# Designing a minibinder against YusO

The target is the putative HTH-type transcriptional regulator YusO from Planctomycetota.

Target sequence: MPDSQELASVVAEFGKSYARWLRDQLEHTGTTPARARLMMVLKCGGAQKMSRIGEQLSVTPRSVTKLVDGLEREGLVAREPSPHDRRATLVHLTESGERVCKESMLANHAAAAELYDELSERERRDFARVIRKLQQSLTQRGY

Starting binder: PVKFDVDQLDTEEGLEKLAENIMKKLKSGGDKAEEAKEQLSYLAENYPELYRFVVFQIIILFQ

Computed backbone of the complex, before any changes:
Amino acid sequence: MPDSQELASVVAEFGKSYARWLRDQLEHTGTTPARARLMMVLKCGGAQKMSRIGEQLSVTPRSVTKLVDGLEREGLVAREPSPHDRRATLVHLTESGERVCKESMLANHAAAAELYDELSERERRDFARVIRKLQQSLTQRGY
Amino acid sequence: PVKFDVDQLDTEEGLEKLAENIMKKLKSGGDKAEEAKEQLSYLAENYPELYRFVVFQIIILFQ
């Protein structure tokens, strides 16, 4: 039986590998974490100014431009003048961008579920119970 | 407010370097540690998968 120190090491190694594996699954949809987040922001909030996108993504203005340029080059977003201010540029999802955003959300969810399919029904039940117990402890500590 | 460069978020090398820098800021204490905590908070809110990677990388680096 692993002691608490051994268990902590196992969880840390798994956690890093799991995060890497989920990120790599996004490549099937031709996207990255920041690109996926940008498309989600536009999907949920509609067309927005470049500055507002930067605020929501917590990235620099240069990074917003780099992301939008790449997505526009791939036909996933488009720039258009703001009807309220001709000097302001709005960014919106294209029809292709809507589809890719939806596919990346489904792929991320499916990838997580696929990994857990390796477990027996009993193992999944026990895993969920243990994780919920730890989450409750963290929540009580303000997390 | 703390802002990220997209290369810190979208590459594994960028994320590992970000984790190392956050760890060093936490060890330094004071204003640097507060900045690092703000960076972790932004990651947790907007990039939960990256946040988990960074946190576990920091834990490994402290070993």
């Amino acid at each position: 039986m692993p002691d608490s120190q051994e268990l902590a090491s196992v969880v840390a190694e798994f956690g890093k590998s799991y995060a890497r594996w989920l990120r790599d699954q996004l490549e099937h949809t031709g996207t990255t974490p920041a690109r996926a987040r940008l498309m989600m922001v536009l999907k949920c909030g509609g067309a927005q100014k470049m500055s507002r996108i930067g605020e929501q993504l917590s990235v620099t203005p240069r990074s917003v431009t780099k992301l939008v340029d790449g997505l526009e080059r791939e036909g996933l977003v488009a720039r258009e003048p703001s009807p309220h201010d001709r000097r302001a540029t709005l960014v919106h999802l294209t029809e292709s961008g809507e589809r890719v955003c939806k596919e990346s959300m489904l792929a991320n969810h499916a990838a997580a579920a696929e990994l857990y399919d390796e477990l027996s029904e009993r193992e999944r039940r026990d895993f969920a119970r243990v994780i919920r117990k730890l989450q409750q402890s963290l929540t009580q500590r303000g997390y | 407010p703390v802002k990220f460069d997209v290369d810190q978020l979208d590459t594994e090398e960028g994320l590992e370097k970000l984790a190392e820098n956050i760890m060093k800021k936490l060890k330094s204490g004071g204003d640097k540690a507060e900045e690092a905590k703000e960076q972790l908070s932004y990651l947790a809110e907007n990039y939960p998968e990256l946040y988990r990677f960074v946190v576990f990388q920091i834990i490994i680096l402290f070993q």

Every structure and binding outcome here is a prediction from modelling, not a measurement.

## The binder's fourth helix and N-terminal segment

The first mutant, Glu49→Asp/Gln57→Val, shortens two side chains in the binder's fourth helix. The starting binder, our first working design, has no reliable placement on the target, so its contacts are unknown. Bearing these substitutions, the binder is predicted to bind less strongly. It also lacks a defined position, so contacts cannot explain the loss.

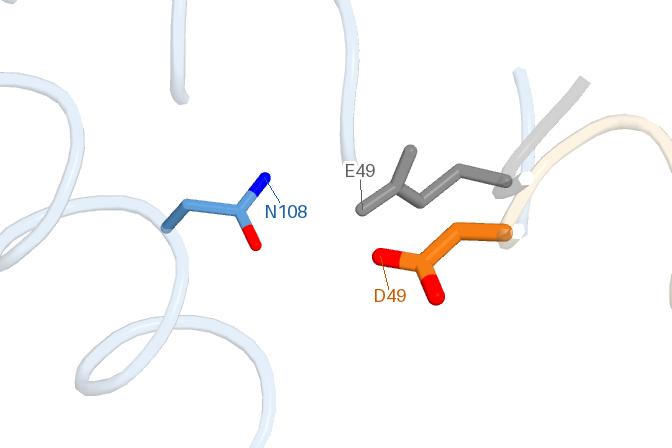
Glu49→Asp near target Asn108, with the old binder overlaid on the new pose, the old side chain gray, the new one orange and target residues blue. Each close-up shows one of several predicted models, with close polar atoms joined by dashes; only those that persist from model to model count as bonds in the text.

Val6→His/Glu12→Asp puts a polar ring in the first helix and a shorter acid in the second. This mutant is dropped, as it is predicted to bind worse. Its placement remains uncertain.

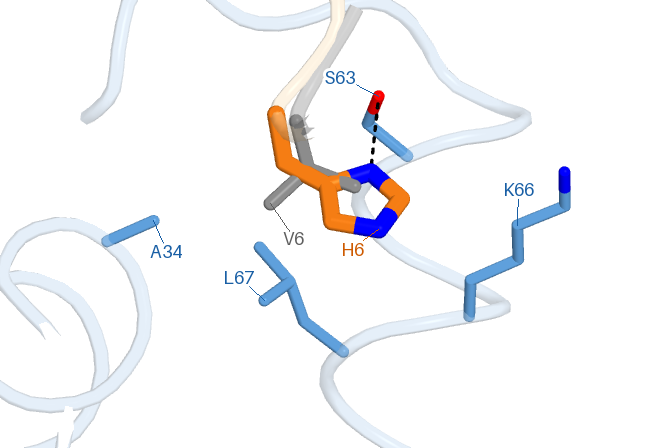
Val6→His with target Ala34, Ser63, Lys66 and Leu67.

Lys3→Ser/Phe4→Asn removes a charge and an aromatic ring from the N-terminal loop. The modelled grip loosens. With no settled pose, we cannot tell which edit is responsible.

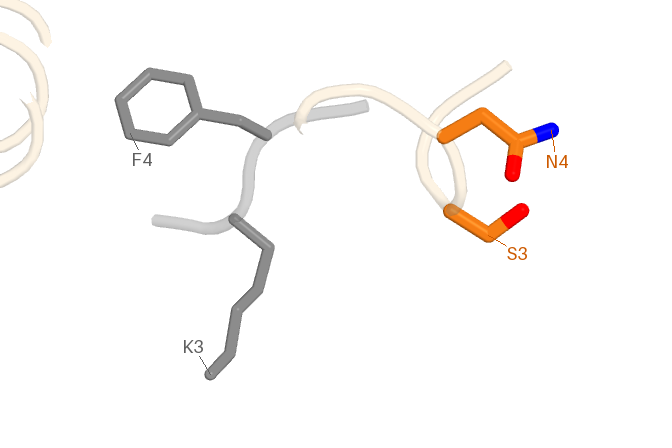
Lys3→Ser/Phe4→Asn, with the old binder overlaid on the new pose and no target residue near enough to draw.

Asp5→Arg/Gln57→Leu reverses a charge in that loop and makes the fourth helix more hydrophobic. The prediction: a worse binder. Again, no dependable interface emerges.

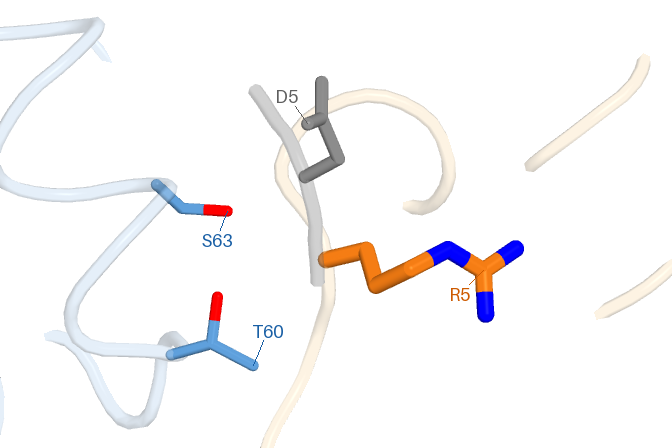
Asp5→Arg beside target Thr60 and Ser63.

Phe53→Tyr adds a hydroxyl to a ring in the fourth helix. Predicted affinity stays about the same. The binder still has no clear placement, and the working design keeps Phe53.

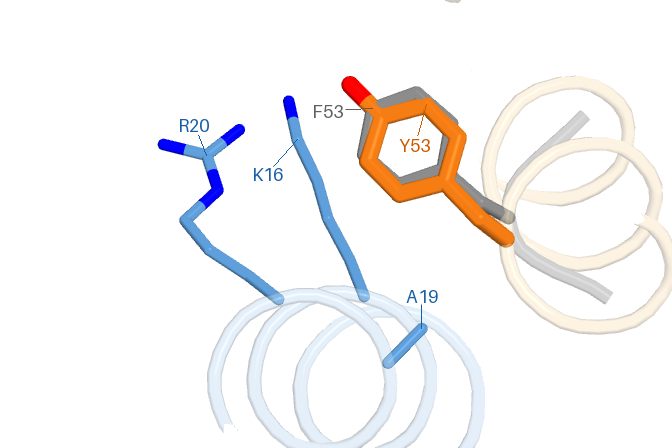
Phe53→Tyr with target Lys16, Ala19 and Arg20.

Asp10→Tyr/Glu49→Lys replaces acids in the first and fourth helices with an aromatic and a basic residue. Computed affinity stands below that of the working design. The pose is too uncertain to suggest why.

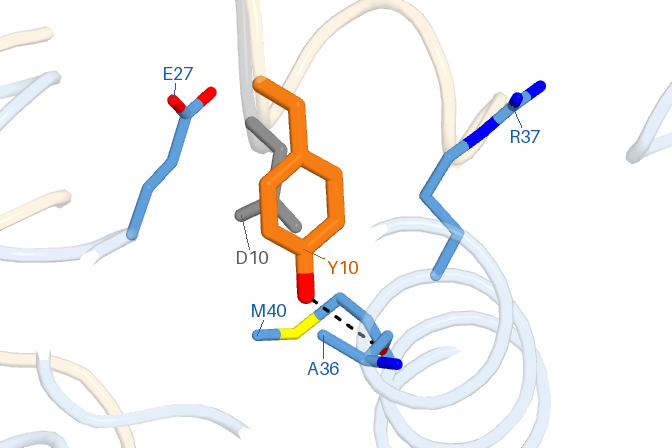
Asp10→Tyr near target Glu27, Ala36, Arg37 and Met40, with the old binder overlaid on the new pose.

## The binder's second helix

Glu12→Lys reverses a charge in the second helix. With this substitution, the binder is expected to bind less strongly. An acid may suit this position better, though no reliable contacts show why.

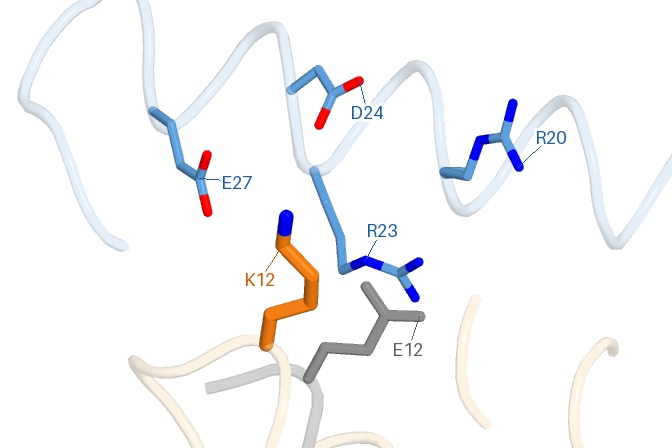
Glu12→Lys with target Arg20, Arg23, Asp24 and Glu27.

Leu15→Asn, still made on the starting binder, trades a hydrophobic side chain in the same helix for a small amide. This mutant is a keeper, predicted to bind better, and becomes the working design. The binder now takes a defined position, with Asn15 just grazing target Leu26. So slight a contact hardly explains the gain; removing the leucine may instead change how the helix sits.

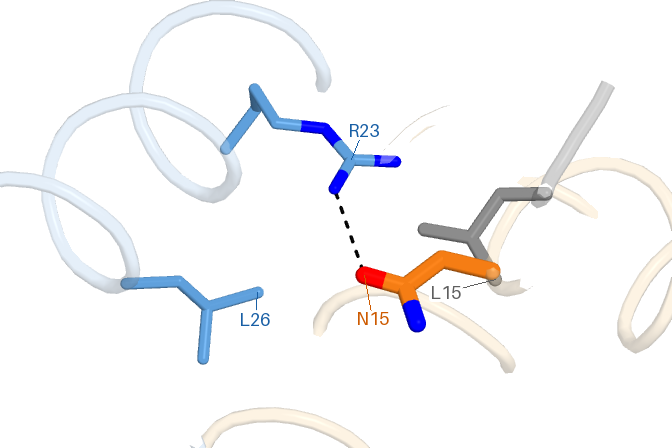
Leu15→Asn beside target Arg23 and Leu26.

## Around target Leu26 and Ser58

Glu49→Phe places a bulky ring in the fourth helix, where the glutamate lightly brushes target Leu26 and Asn108. The predicted grip loosens, and the edit is discarded. The binder loses its defined position, perhaps because the rigid ring fits this spot poorly.

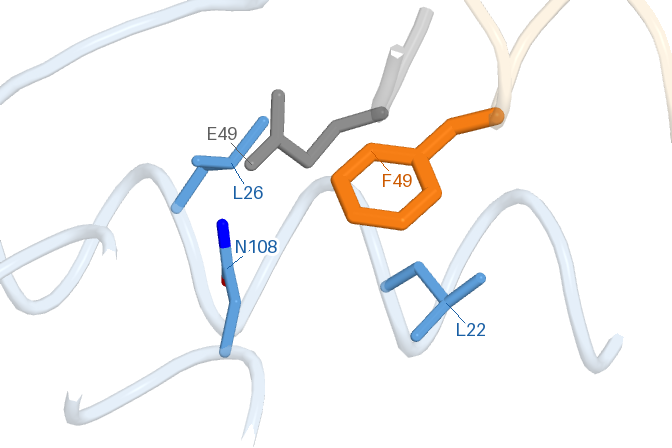
Glu49→Phe with target Leu22, Leu26 and Asn108.

Tyr42→Leu/Glu49→Ile replaces that same glutamate, along with a third-helix tyrosine that only skims target Ser58. The prediction: a far better binder, and both edits carry forward.

Ile49 packs against target Leu26 and Asn108, while Leu42 stays marginal. Binder Tyr47 gains packing with target Ala34, although binder Phe53 and Phe62 lose theirs with target Leu22 and Tyr143, respectively. A branched hydrocarbon plausibly suits the target's leucine better than a charge or a large ring does, but neither edit is tested alone.

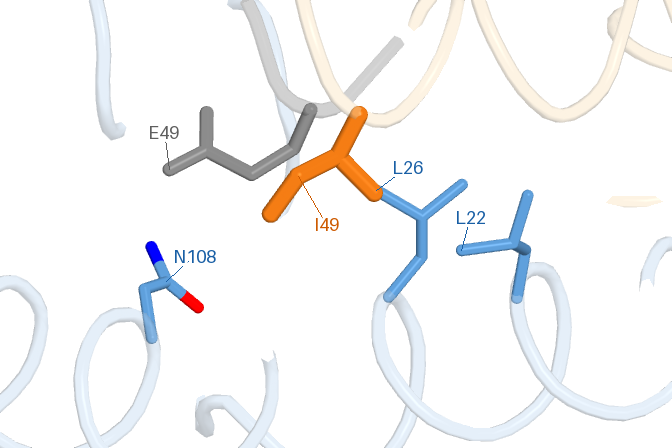
Glu49→Ile with target Leu22, Leu26 and Asn108.

Phe4→Trp/Leu9→Gln alters the N-terminal loop and first helix. Phe4 rests against target Ser58 and forms backbone-to-backbone hydrogen bonds with target Ser58 and Thr60; Leu9 covers target Ala34. Predicted affinity goes down sharply, so the working design stands. The mutant has no trustworthy pose. The larger ring may disturb the backbone pairing, or glutamine may be too polar a partner for alanine.

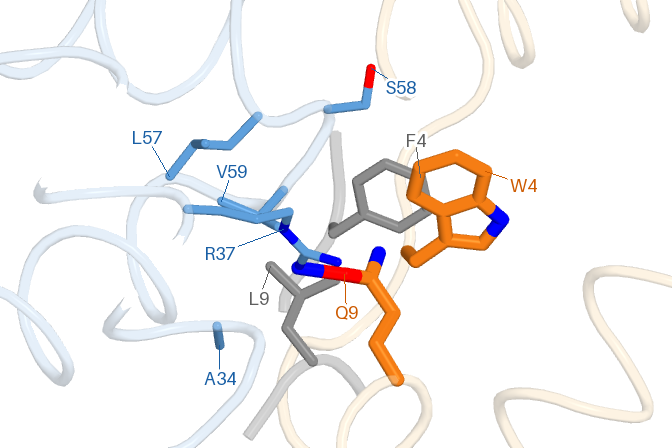
Phe4→Trp/Leu9→Gln with target Ala34, Arg37, Leu57, Ser58 and Val59.

## The target helix around Ala19

Leu42→Ala/Arg52→Val shrinks two lightly engaged residues: Leu42 grazes target Ser58, and Arg52, in the fourth helix, grazes target Tyr18 and Leu22. Computed affinity stands roughly level with that of the working design, which is retained.

Ala42 remains peripheral. Val52 and Ile49 now pack against target Ala19, Phe53 reaches target Lys16, and Glu12 forms a salt bridge with target Arg20, while Tyr47 leaves target Ala34. The gains and losses apparently cancel.

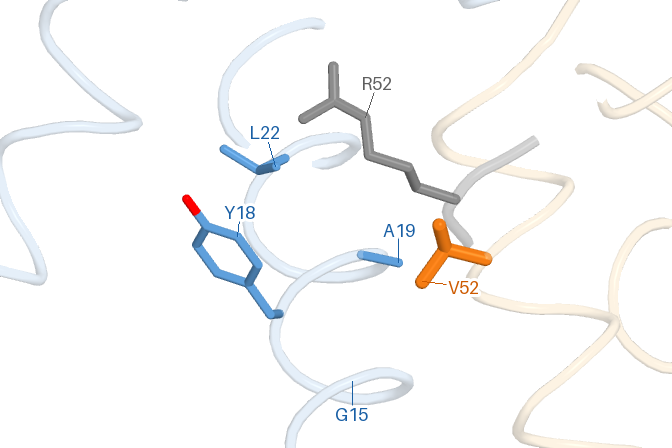
Arg52→Val with target Gly15, Tyr18, Ala19 and Leu22.

Phe53→Tyr/Phe56→Ala changes two rings one turn apart in the fourth helix. Phe53 lies against target Ala19, and Phe56 against target Gly15 and Tyr18. Bearing both substitutions, the binder is predicted to bind more strongly and becomes the working design.

Tyr53 spans target Ala19, Leu22, Arg23 and Leu26, and Ala56 meets target Ala19. Binder Ile49, Leu50 and Arg52 gain packing with target Ala111, Leu26 and Leu22, respectively. Removing bulk at position 56 may let the helices settle together. Phe53→Tyr alone makes little difference in the starting binder, so any benefit from it probably depends on the other edits.

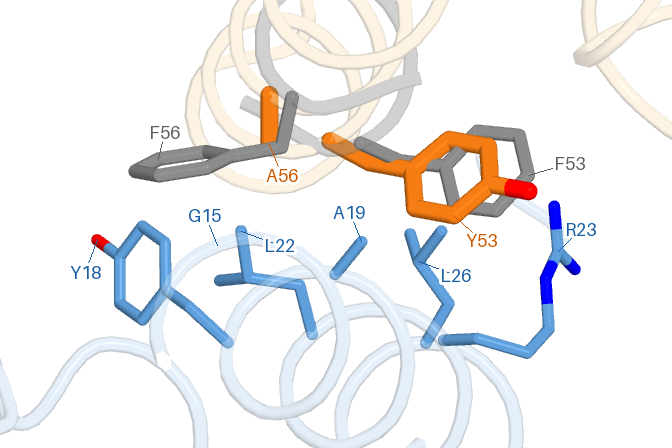
Phe53→Tyr/Phe56→Ala with target Gly15, Tyr18, Ala19, Leu22, Arg23 and Leu26.

## The target's Ser58 loop and helical surfaces

Phe4→Ile/Ile59→Tyr replaces the loop residue paired with target Ser58 and Thr60, plus a fourth-helix residue with no lasting target contact. This mutant is dropped, being predicted to bind far worse.

Ile4 keeps the backbone bond to target Ser58 but loses the packing there and the bond to target Thr60. Tyr59 finds no steady partner. Binder Leu42 gains packing with target Ser58, but Val6 loses target Lys66 and Ile49 loses target Ala111. The phenyl ring may help hold the paired loops in place.

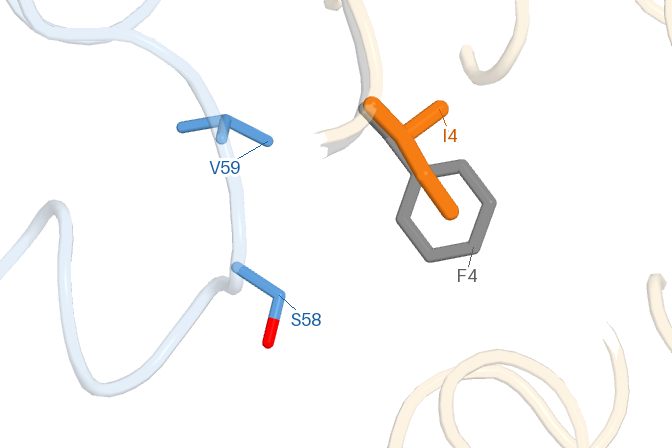
Phe4→Ile beside target Ser58 and Val59.

Leu9→Ile/Arg52→Ile edits the first and fourth helices. Leu9 touches target Ala34, while Arg52 packs against target Leu22, hydrogen-bonds to the backbone of target Ala112 and forms a salt bridge with target Glu114. The modelled grip neither tightens nor loosens appreciably, and neither edit is kept.

Ile9 preserves the alanine contact. Ile52 meets target Gly15 and Ala19, and Ile49 adds target Ala19 and Leu22. Binder Glu12 leaves target Arg23 and the like-charged Glu27 to pair with target Arg20, while Asn15 loses a hydrogen bond to target Arg23. New packing and better charge pairing seem to offset the lost polar bonds.

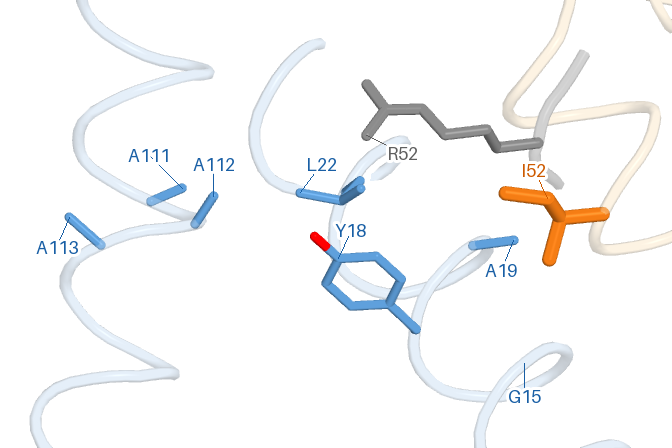
Arg52→Ile with target Gly15, Tyr18, Ala19, Leu22 and Ala111 to Ala113.

Phe4→Ile/Asn46→Leu combines the edit at the target's Ser58 loop with removal of a third-helix amide that hydrogen-bonds to target Arg37. The prediction: a far worse binder, which is set aside. No reliable pose remains. Leucine's side chain cannot accept that hydrogen bond, but Phe4→Ile, shared with an earlier large loss, could be the main cause.

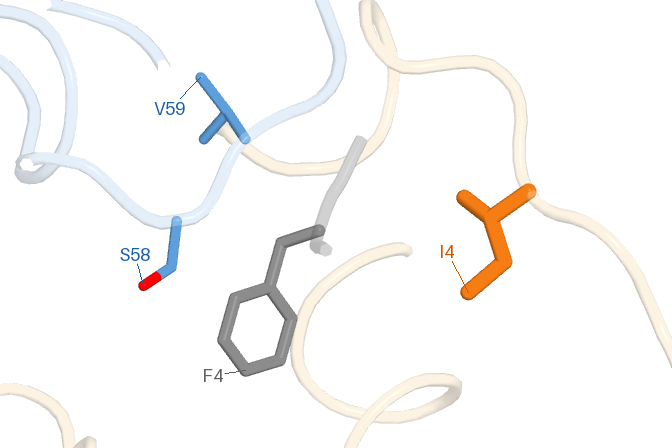
Phe4→Ile near target Ser58 and Val59, with the mutant overlaid on the earlier design's pose.

## The whole interface

The best design carries Leu15→Asn/Tyr42→Leu/Glu49→Ile/Phe53→Tyr/Phe56→Ala. It has a confidently modelled interface and is predicted to bind far better than the starting binder.

Final binder: PVKFDVDQLDTEEGNEKLAENIMKKLKSGGDKAEEAKEQLSLLAENYPILYRYVVAQIIILFQ

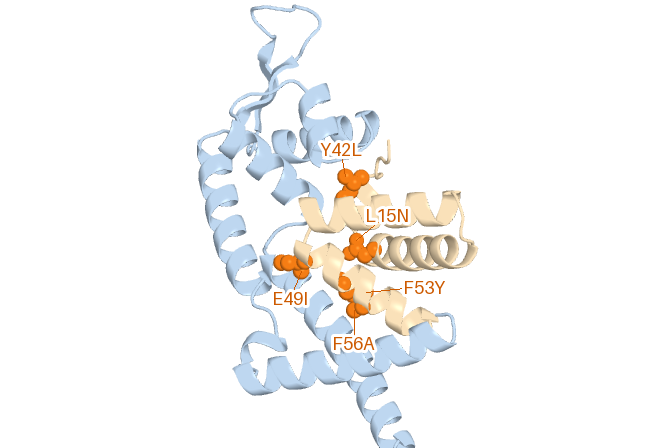
The final complex, with the target pale blue, the binder pale orange and side chains that differ from the start as orange spheres.

The predictions favor a largely hydrophobic fourth-helix face against the target helix from Gly15 to Leu26. This means aliphatic residues at binder positions 49, 50 and 60, and tyrosine at 53 together with a small residue at 56. They also favor asparagine over leucine at binder position 15, and keeping Phe4 where the binder's backbone pairs with target Ser58 and Thr60.

Polar contacts complete the modelled interface: binder Asp5, Asp7, Asp10 and Asn46 engage target Ser63, Lys66, Thr32 and Arg37, respectively. Binder position 42 appears to tolerate alanine, and 52 a branched hydrocarbon. The predictions argue against phenylalanine or a charge at binder position 49, lysine at 12, and replacing Phe4, although that residue is only ever changed alongside another.